# Side-chain requirements of a minibinder against phytanoyl-CoA dioxygenase domain-containing protein 1

The surface that the binder covers on phytanoyl-CoA dioxygenase domain-containing protein 1 comprises a helix at the start of the chain shown, a largely hydrophobic β-strand and the loops nearby. The binder, an 80-residue miniprotein, pairs its first strand with that target strand and rests side chains on either flank. All structures and binding effects described here are computed predictions rather than measurements.

Target sequence: MQALARSLGLQMPVVLQSMYIFKQPHFGGEVSPHQDASFLYTEPLGRVLGMWIAVEDATLGNGCLWFIPGSHTSGVSRRMIRAPAGSVPCTSFLGSEPIRDNRLFVPTPVRRGTLVLIHGEVVHKSEQNLSDQSRQAYTFHLMEAADTVWSPENWLQPTAELPFPPLYT

Starting binder: DDSEIDGLEVVIPAYKFDDYVYFLYFRFEGDKVNLKLVLERGDDVRIYKKTISREEFKKLMRIDLGSDEFFKVLKEILGL

Modelled complex:
């Protein structure tokens, strides 16, 4: 991944988070439309890149990704922030998710081993897995840290003990 | 080490430029990058392929994705 990040022109990429996603046959739930930067908010915007790796073929039937073309150009519709100390729930939203025409979504089926690059502000989703086949993916997010401010209101925060690790070693 | 990503297929999913929806695919093979551009506008689907150098790829990726300049340079690379 370091060689790819260098080829993409990233100067000081840091790893924000990673996740292994297992979408079970028949029961794997949908992921509703969202923008990653709503949760991983930076100033300026445009500094977050999602790295989504198909561990298995991602198809229309087993819950591939869907994107709204060009949706990355209008900023984010909402932000998830930390609620005041002691609050339940511990997070809240500034703004609201708009009602979107489902016809605007375009499917992105990919073969096993393919990397999908997800712009931090692009609207995307995945459907429920109603097939006999699992859909496994590994995802992690990079932030270009050069000239970037990680929002102190984000739920996810680095600490001195657990900083966002640099991608370049 | 460029060998780290040899054989990796990467897709940059649907972006919009003018009336086109586009998908950009690339695959690293040694010191080359196999580029595929898929343009869609209604029923009109066009596919362009070209093998470019790592240097040409880096120049392209330094431009803001989805900008007018990005698409202009991409067209020049593909001979459009």
């Amino acid at each position: 991944m370091q060689a790819l990040a260098r080829s993409l022109g990233l100067q000081m990429p840091v790893v924000l988070q990673s996740m292994y996603i297992f979408k079970q046959p028949h029961f794997g739930g949908e992921v509703s439309p969202h923008q990653d930067a709503s949760f991983l908010y930076t100033e300026p915007l445009g500094r977050v890149l999602g790295m989504w790796i198909a561990v298995e073929d991602a198809t229309l039937g087993n819950g591939c990704l869907w994107f709204i073309p060009g949706s990355h150009t209008s900023g984010v519709s909402r932000r998830m922030i930390r609620a005041p100390a002691g609050s339940v729930p511990c997070t809240s939203f500034l703004g609201s998710e708009p009602i979107r025409d489902n016809r605007l979504f375009v499917p992105t089926p990919v073969r096993r081993g393919t990397l999908v690059l997800i712009h931090g502000e692009v609207v995307h989703k995945s459907e429920q897995n109603l097939s006999d086949q699992s859909r496994q993916a590994y995802t992690f997010h990079l932030m270009e840290a050069a000239d970037t401010v990680w929002s102190p209101e984000n739920w996810l925060q680095p600490t001195a003990e657990l900083p966002f690790p640099p991608l370049y070693t | 080490d460029d060998s780290e990503i040899d054989g990796l297929e990467v897709v940059i999913p649907a972006y919009k430029f003018d009336d086109y929806v586009y998908f950009l695919y690339f695959r690293f093979e040694g010191d080359k990058v196999n580029l595929k551009l898929v343009l869609e506008r209604g029923d009109d689907v066009r596919i362009y392929k070209k093998t470019i150098s790592r240097e040409e790829f880096k120049k392209l990726m330094r431009i803001d994705l989805g900008s007018d300049e990005f698409f202009k340079v991409l067209k020049e690379i593909l001979g459009l």

Each step applies one or two mutations to the best binder so far, called the incumbent.

## 1. Pro13Trp and Lys16Met

Binder Pro13, in the loop after the first strand, rests against target Phe67 and Val116, while Lys16 in the second strand meets target Pro69. The predicted outcome of Pro13Trp with Lys16Met is a greatly destabilized complex, and the starting design stays. No reliable binding pose emerges. Tryptophan may be too bulky for the proline's site, although the two mutations cannot be separated.

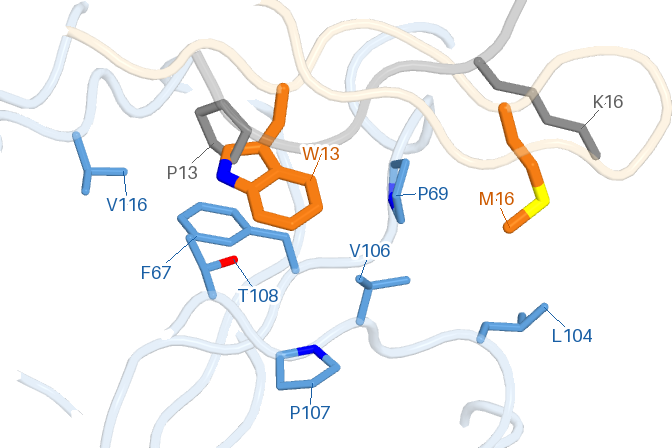
Pro13Trp and Lys16Met, with old side chains gray, new ones orange, and target residues, including Phe67, Pro69 and Val116, blue. The close-ups each come from a single predicted structure, whose polar contacts are dashed; only those that persist from model to model count as bonds in the text.

## 2. Ala14Glu

Ala14, in the same binder loop, touches target Pro69. Ala14Glu is predicted to render the binder far less potent and is discarded. The glutamate contacts target Pro69 and Val106, and binder Leu65 gains a backbone hydrogen bond to target His72. The cost of placing a carboxylate against nonpolar residues probably outweighs these additions.

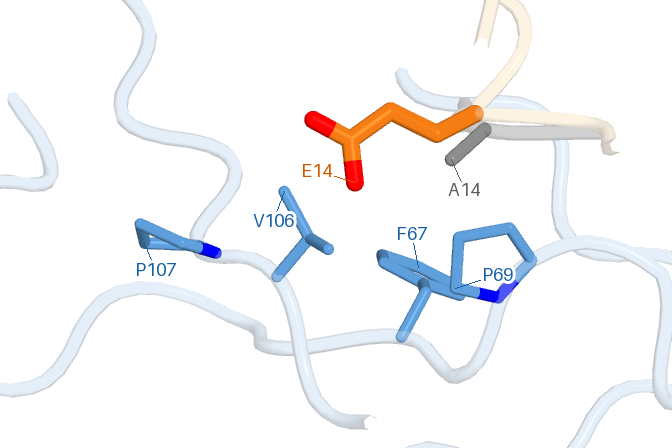
Ala14Glu beside target Phe67, Pro69, Val106 and Pro107.

## 3. Glu56Lys

Glu56, in the binder's first helix, has no persistent contact with the target. Adding Glu56Lys is expected to make binding tighter, and this variant becomes the incumbent. The lysine also lacks a steady partner, so contacts do not explain the gain.

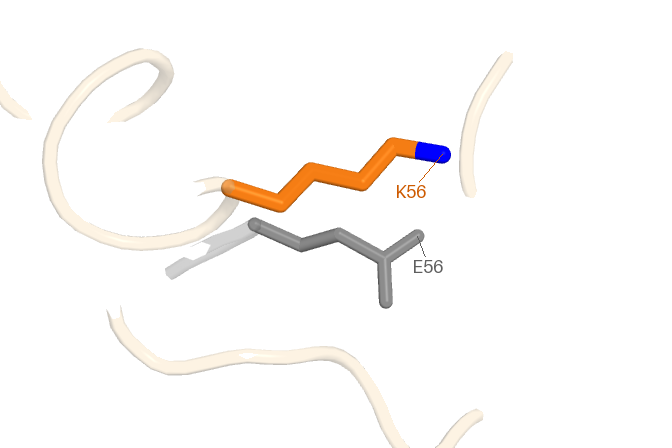
Glu56Lys, with no target residue near enough to draw.

## 4. Pro13Lys

Pro13Lys replaces the ring lying against target Phe67 and Val116 with a flexible, charged chain. The binder bearing it is predicted to underperform the incumbent by a wide margin and is dropped. It cannot be placed on the target with confidence. Lysine plausibly suits this hydrophobic site poorly, and the loop also loses proline's backbone restraint.

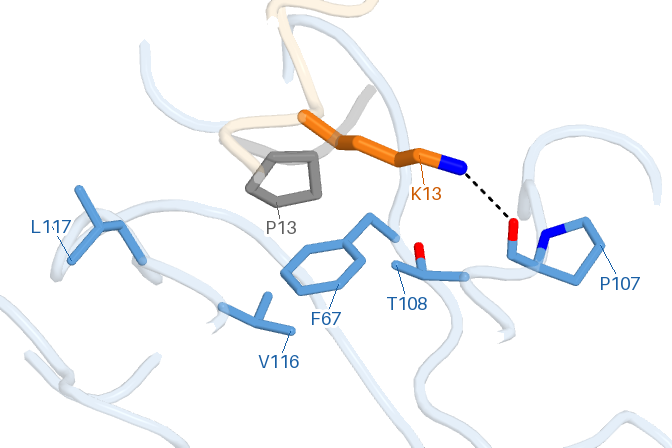
Pro13Lys with nearby target residues, including Phe67, Thr108 and Val116.

## 5. Ile5Phe and Lys58Arg

Ile5, in the binder's opening loop, contacts target Ala3 and Leu4, and Lys58 in its first helix meets target Ser7. In summary, Ile5Phe with Lys58Arg is a predicted setback, and neither is kept. Both new residues retain those partners, but binder Ala14 loses contact with target Val106, and binder Phe28 with target Ser7. This suggests a shift in seating that either mutation could cause.

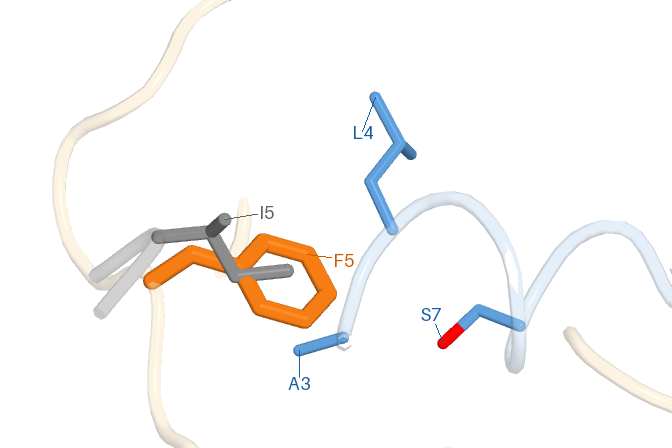
Ile5Phe beside target Ala3, Leu4 and Ser7.

## 6. Tyr15Met

Tyr15, in the binder's second strand, lies against target His72. When Tyr15Met is introduced, predicted binding improves, and the mutation joins Glu56Lys in the incumbent. The methionine only grazes target Pro69, and binder Lys58 stops packing against target Ser7. These sparser contacts offer no clear explanation for the improvement.

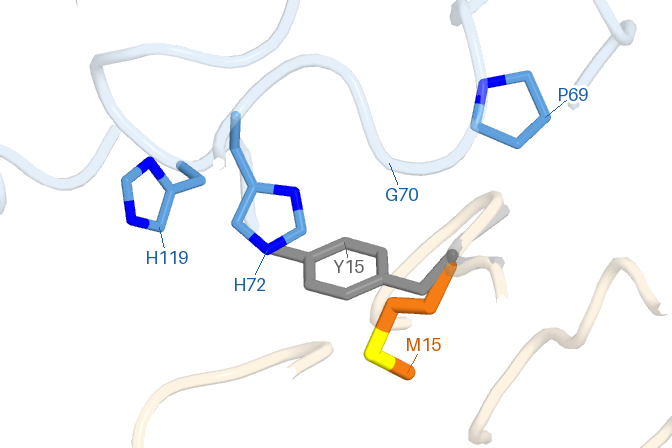
Tyr15Met with target Pro69, Gly70, His72 and His119.

## 7. Ile5Glu

Ile5Glu puts a charge where isoleucine touches target Ala3 and Leu4. The computed outcome is a complex of about the same stability, so Ile5 stays. The glutamate keeps both contacts, adds target Met1 and hydrogen bonds to the backbone of target Met1 and Leu4. Carboxylates suit the free amides at the start of a helix, which may offset the loss of a hydrophobic side chain.

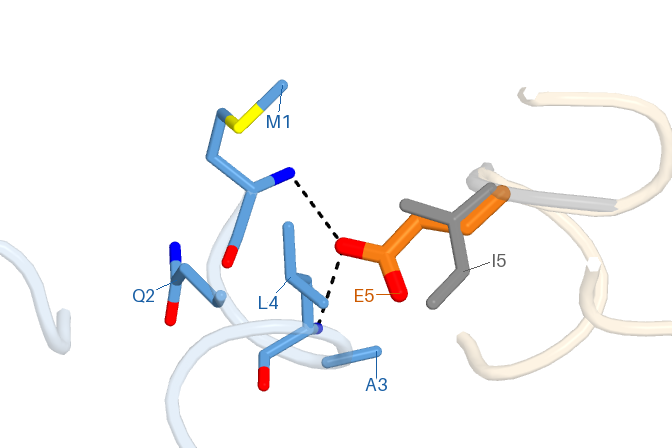
Ile5Glu beside target Met1, Gln2, Ala3 and Leu4.

## 8. Phe23Met and Phe57Leu

Phe23, in the binder's third strand, contacts target Val106, and Phe57 in its first helix contacts target Ser7 and Leu8. Phe23Met and Phe57Leu together are predicted to render the binder more potent, and both are carried forward.

Met23 only brushes target Val106, Pro107 and Thr108, as Leu57 does target Ser7. Elsewhere, binder Phe26 moves from target Leu117 to target Leu8, binder Lys58 forms a backbone hydrogen bond with target Ser7, and binder Leu65 reaches target His119. Binder Val21 leaves target Pro69, and binder Arg54 loses a hydrogen bond to target Ser7. Smaller side chains may let the surfaces settle together differently, though neither mutation can be credited alone.

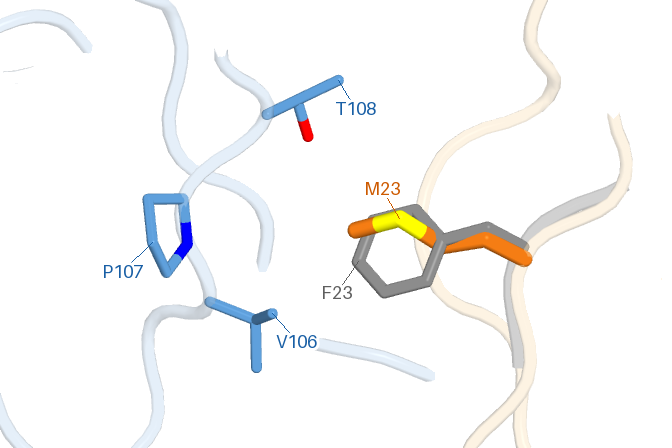
Phe23Met beside target Val106, Pro107 and Thr108.

## 9. Val10Phe

Val10, in the binder's first strand, sits against target Leu115 and Leu117. The binder bearing Val10Phe is predicted to perform like the incumbent, which is retained. The ring additionally reaches target Leu4 and Leu8, but binder Phe26 loses target Leu8. One aromatic residue may simply be taking over another's role.

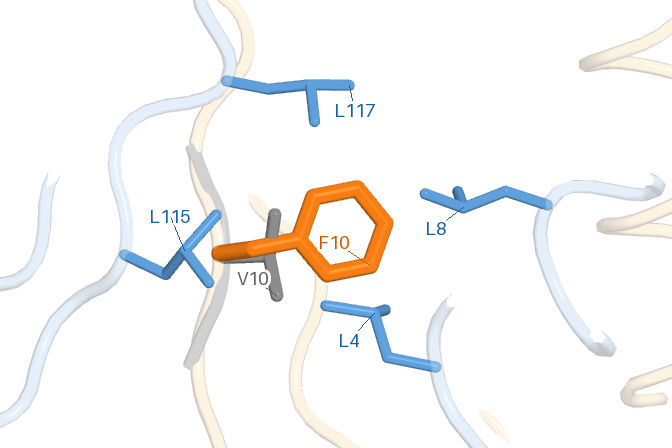
Val10Phe among target Leu4, Leu8, Leu115 and Leu117.

## 10. Glu9Met

Binder Glu9, also in the first strand, forms a salt bridge with target Arg111 and a backbone hydrogen bond with target Leu115. Glu9Met amounts to a neutral change in predicted binding and is not adopted. Methionine preserves the backbone bond and trades the salt bridge for packing against target Thr114, suggesting that the charge pair is replaceable.

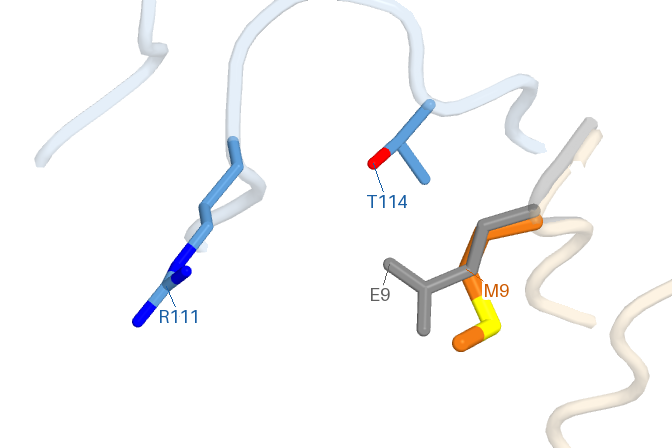
Glu9Met with target Arg111 and Thr114.

## 11. Met15Asn and Leu57Thr

Binder Met15 and Leu57 lightly touch target Pro69 and Ser7, respectively. When Met15Asn and Leu57Thr are introduced, modelled binding weakens sharply, and the pair is rejected. Asn15 skims target Pro69, Gly70 and His72, while Thr57 has no lasting contact. Binder Val11, Phe26 and Leu65 lose their packing against target Val116, Leu8 and His119, respectively. Either polar replacement could disturb the binder's own packing, and threonine is also a poorer helix former than leucine.

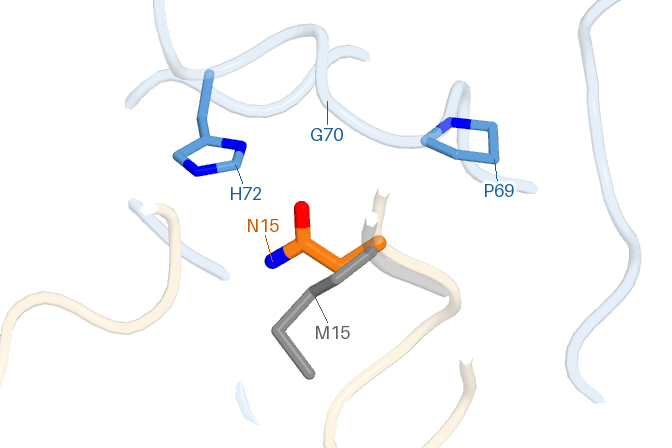
Met15Asn beside target Pro69, Gly70 and His72.

## 12. Pro13Val

Pro13Val places a small, branched side chain where proline meets target Phe67 and Val116. The predicted outcome is a less stable complex, so proline remains. Valine keeps target Phe67 but exchanges target Val116 for Thr108. Neighboring binder Ala14 gains a backbone hydrogen bond with target Gly70 and loses target Val106. Hydrophobicity alone apparently does not reproduce the loop shape that proline provides.

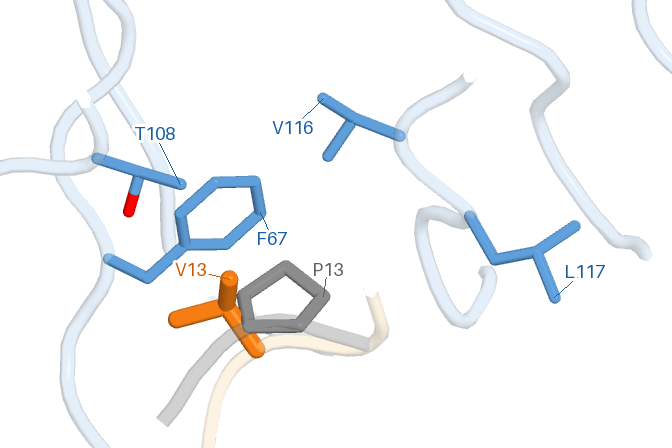
Pro13Val with target Phe67, Thr108, Val116 and Leu117.

## 13. Pro13Ile and Leu65Met

Binder Pro13 contacts target Phe67 and Val116, while Leu65, in a later loop, touches target His119 and hydrogen bonds through its backbone to target His72. Pro13Ile and Leu65Met are predicted to render the binder much less potent, and both are discarded. Met65 preserves the leucine's contacts, whereas Ile13, like valine, trades target Val116 for Thr108. That resemblance points toward position 13, but a cost from Leu65Met cannot be excluded.

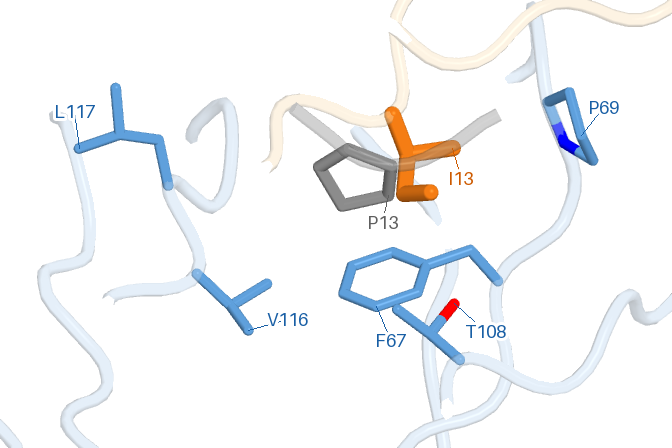
Pro13Ile with nearby target residues, including Phe67, Thr108 and Val116.

## 14. Met61Gln

Met61, in the binder's first helix, lies against target Leu8. Adding Met61Gln is expected to make binding much weaker, and the incumbent stands. Glutamine makes no consistent target contact, and the backbone bond between binder Lys58 and target Ser7 disappears. Although similar in length to methionine, the polar side chain is probably a poor partner for leucine.

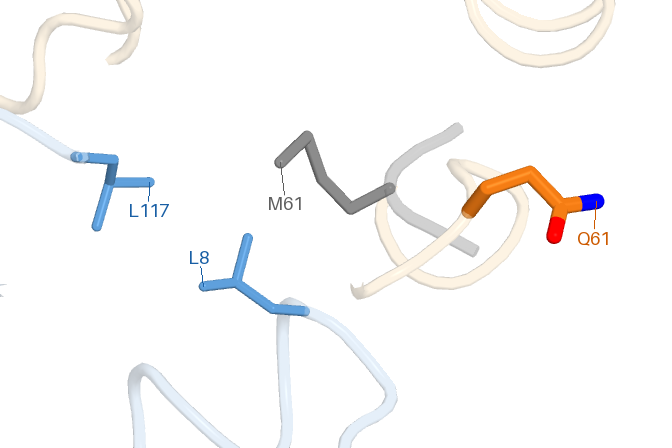
Met61Gln beside target Leu8 and Leu117.

## 15. Phe28His

Phe28, in the binder's third strand, covers target Leu4 and Ser7. The binder bearing Phe28His is predicted to roughly match the incumbent and does not replace it. Histidine hydrogen bonds to target Ser7 and gives up target Leu4, which binder Val10 and Phe26 now touch. These gains may balance the losses, which include the backbone bond from binder Lys58 to target Ser7.

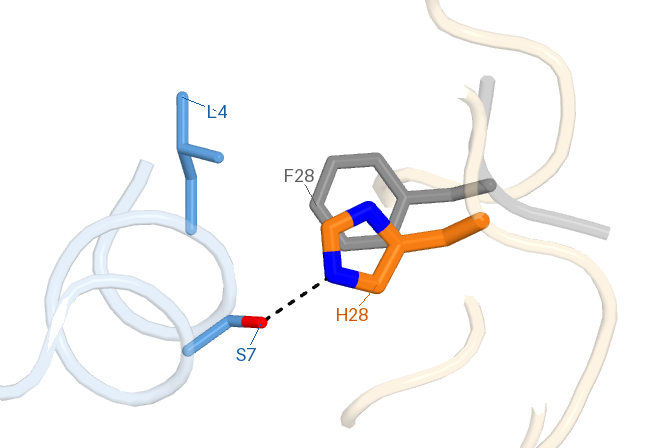
Phe28His with target Leu4 and Ser7.

## 16. Met61Lys

Met61Lys substitutes a charged chain for the methionine resting on target Leu8. When it is introduced, predicted binding is greatly weakened, so methionine is kept. Lysine contacts target Gly9 instead, and binder Lys58 again loses its backbone bond with target Ser7. Together with the glutamine result, this suggests that position 61 needs a nonpolar side chain.

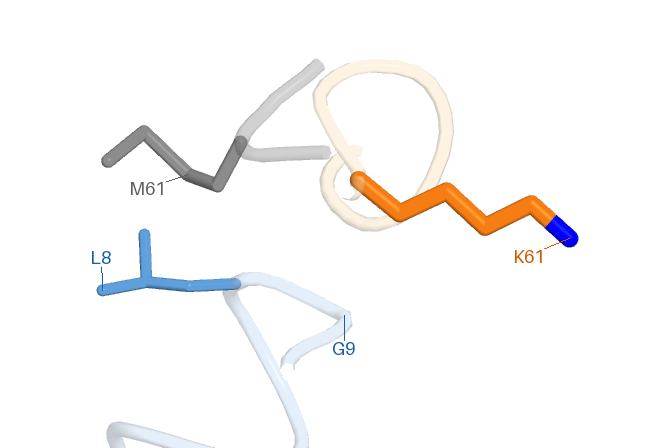
Met61Lys near target Leu8 and Gly9, with the old binder laid onto the new pose.

## 17. Lys56Glu

Lys56Glu restores the original residue at a binder helix position without steady target contact. In summary, it is a neutral change in predicted binding, and Lys56 stays. Glutamate again finds no regular partner. The advantage of lysine in step 3 is therefore not reproduced in this background, for reasons the contacts do not reveal.

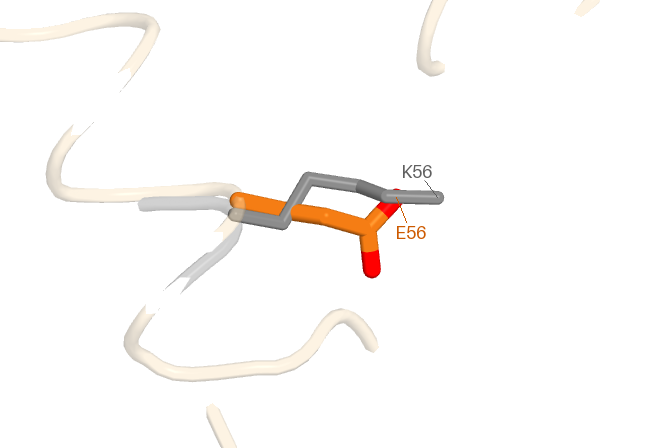
Lys56Glu, with no target residue close enough to show.

## The final design and the target's preferences

The best design carries Tyr15Met, Phe23Met, Glu56Lys and Phe57Leu. It is predicted to bind far better than the starting design, with a confidently modelled interface.

Final binder: DDSEIDGLEVVIPAMKFDDYVYMLYFRFEGDKVNLKLVLERGDDVRIYKKTISREKLKKLMRIDLGSDEFFKVLKEILGL

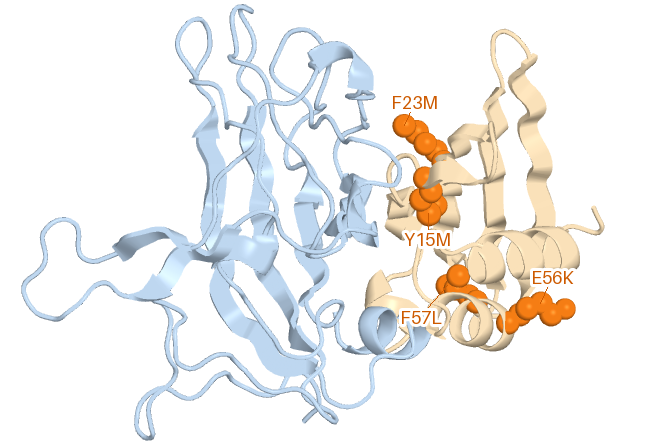
The final complex, with the target pale blue, the binder pale orange and side chains that differ from the start as orange spheres.

The predictions favor a binder whose first strand pairs with target Leu115 and Leu117 through the backbone at positions 9 and 11, with hydrophobic side chains at 10 to 12. On one flank they favor proline at 13 against target Phe67 and Val116, followed by a small, uncharged alanine at 14. On the other they favor nonpolar Met61 against target Leu8, with binder Phe26, Phe28 and Lys58 also lining the target helix. Binder Lys16 and Leu65 add contacts, but neither is tested alone.

The predicted gains arise at the margins of the interface, where methionine at 15, and methionine at 23 together with leucine at 57, replace aromatic rings. Support for lysine at 56 is mixed. Glutamate at 5, methionine at 9, phenylalanine at 10 and histidine at 28 are each tolerated without clear benefit. The predictions argue against replacing Pro13, placing glutamate at 14, putting a polar or charged residue at 61, making 15 and 57 polar together, or combining phenylalanine at 5 with arginine at 58.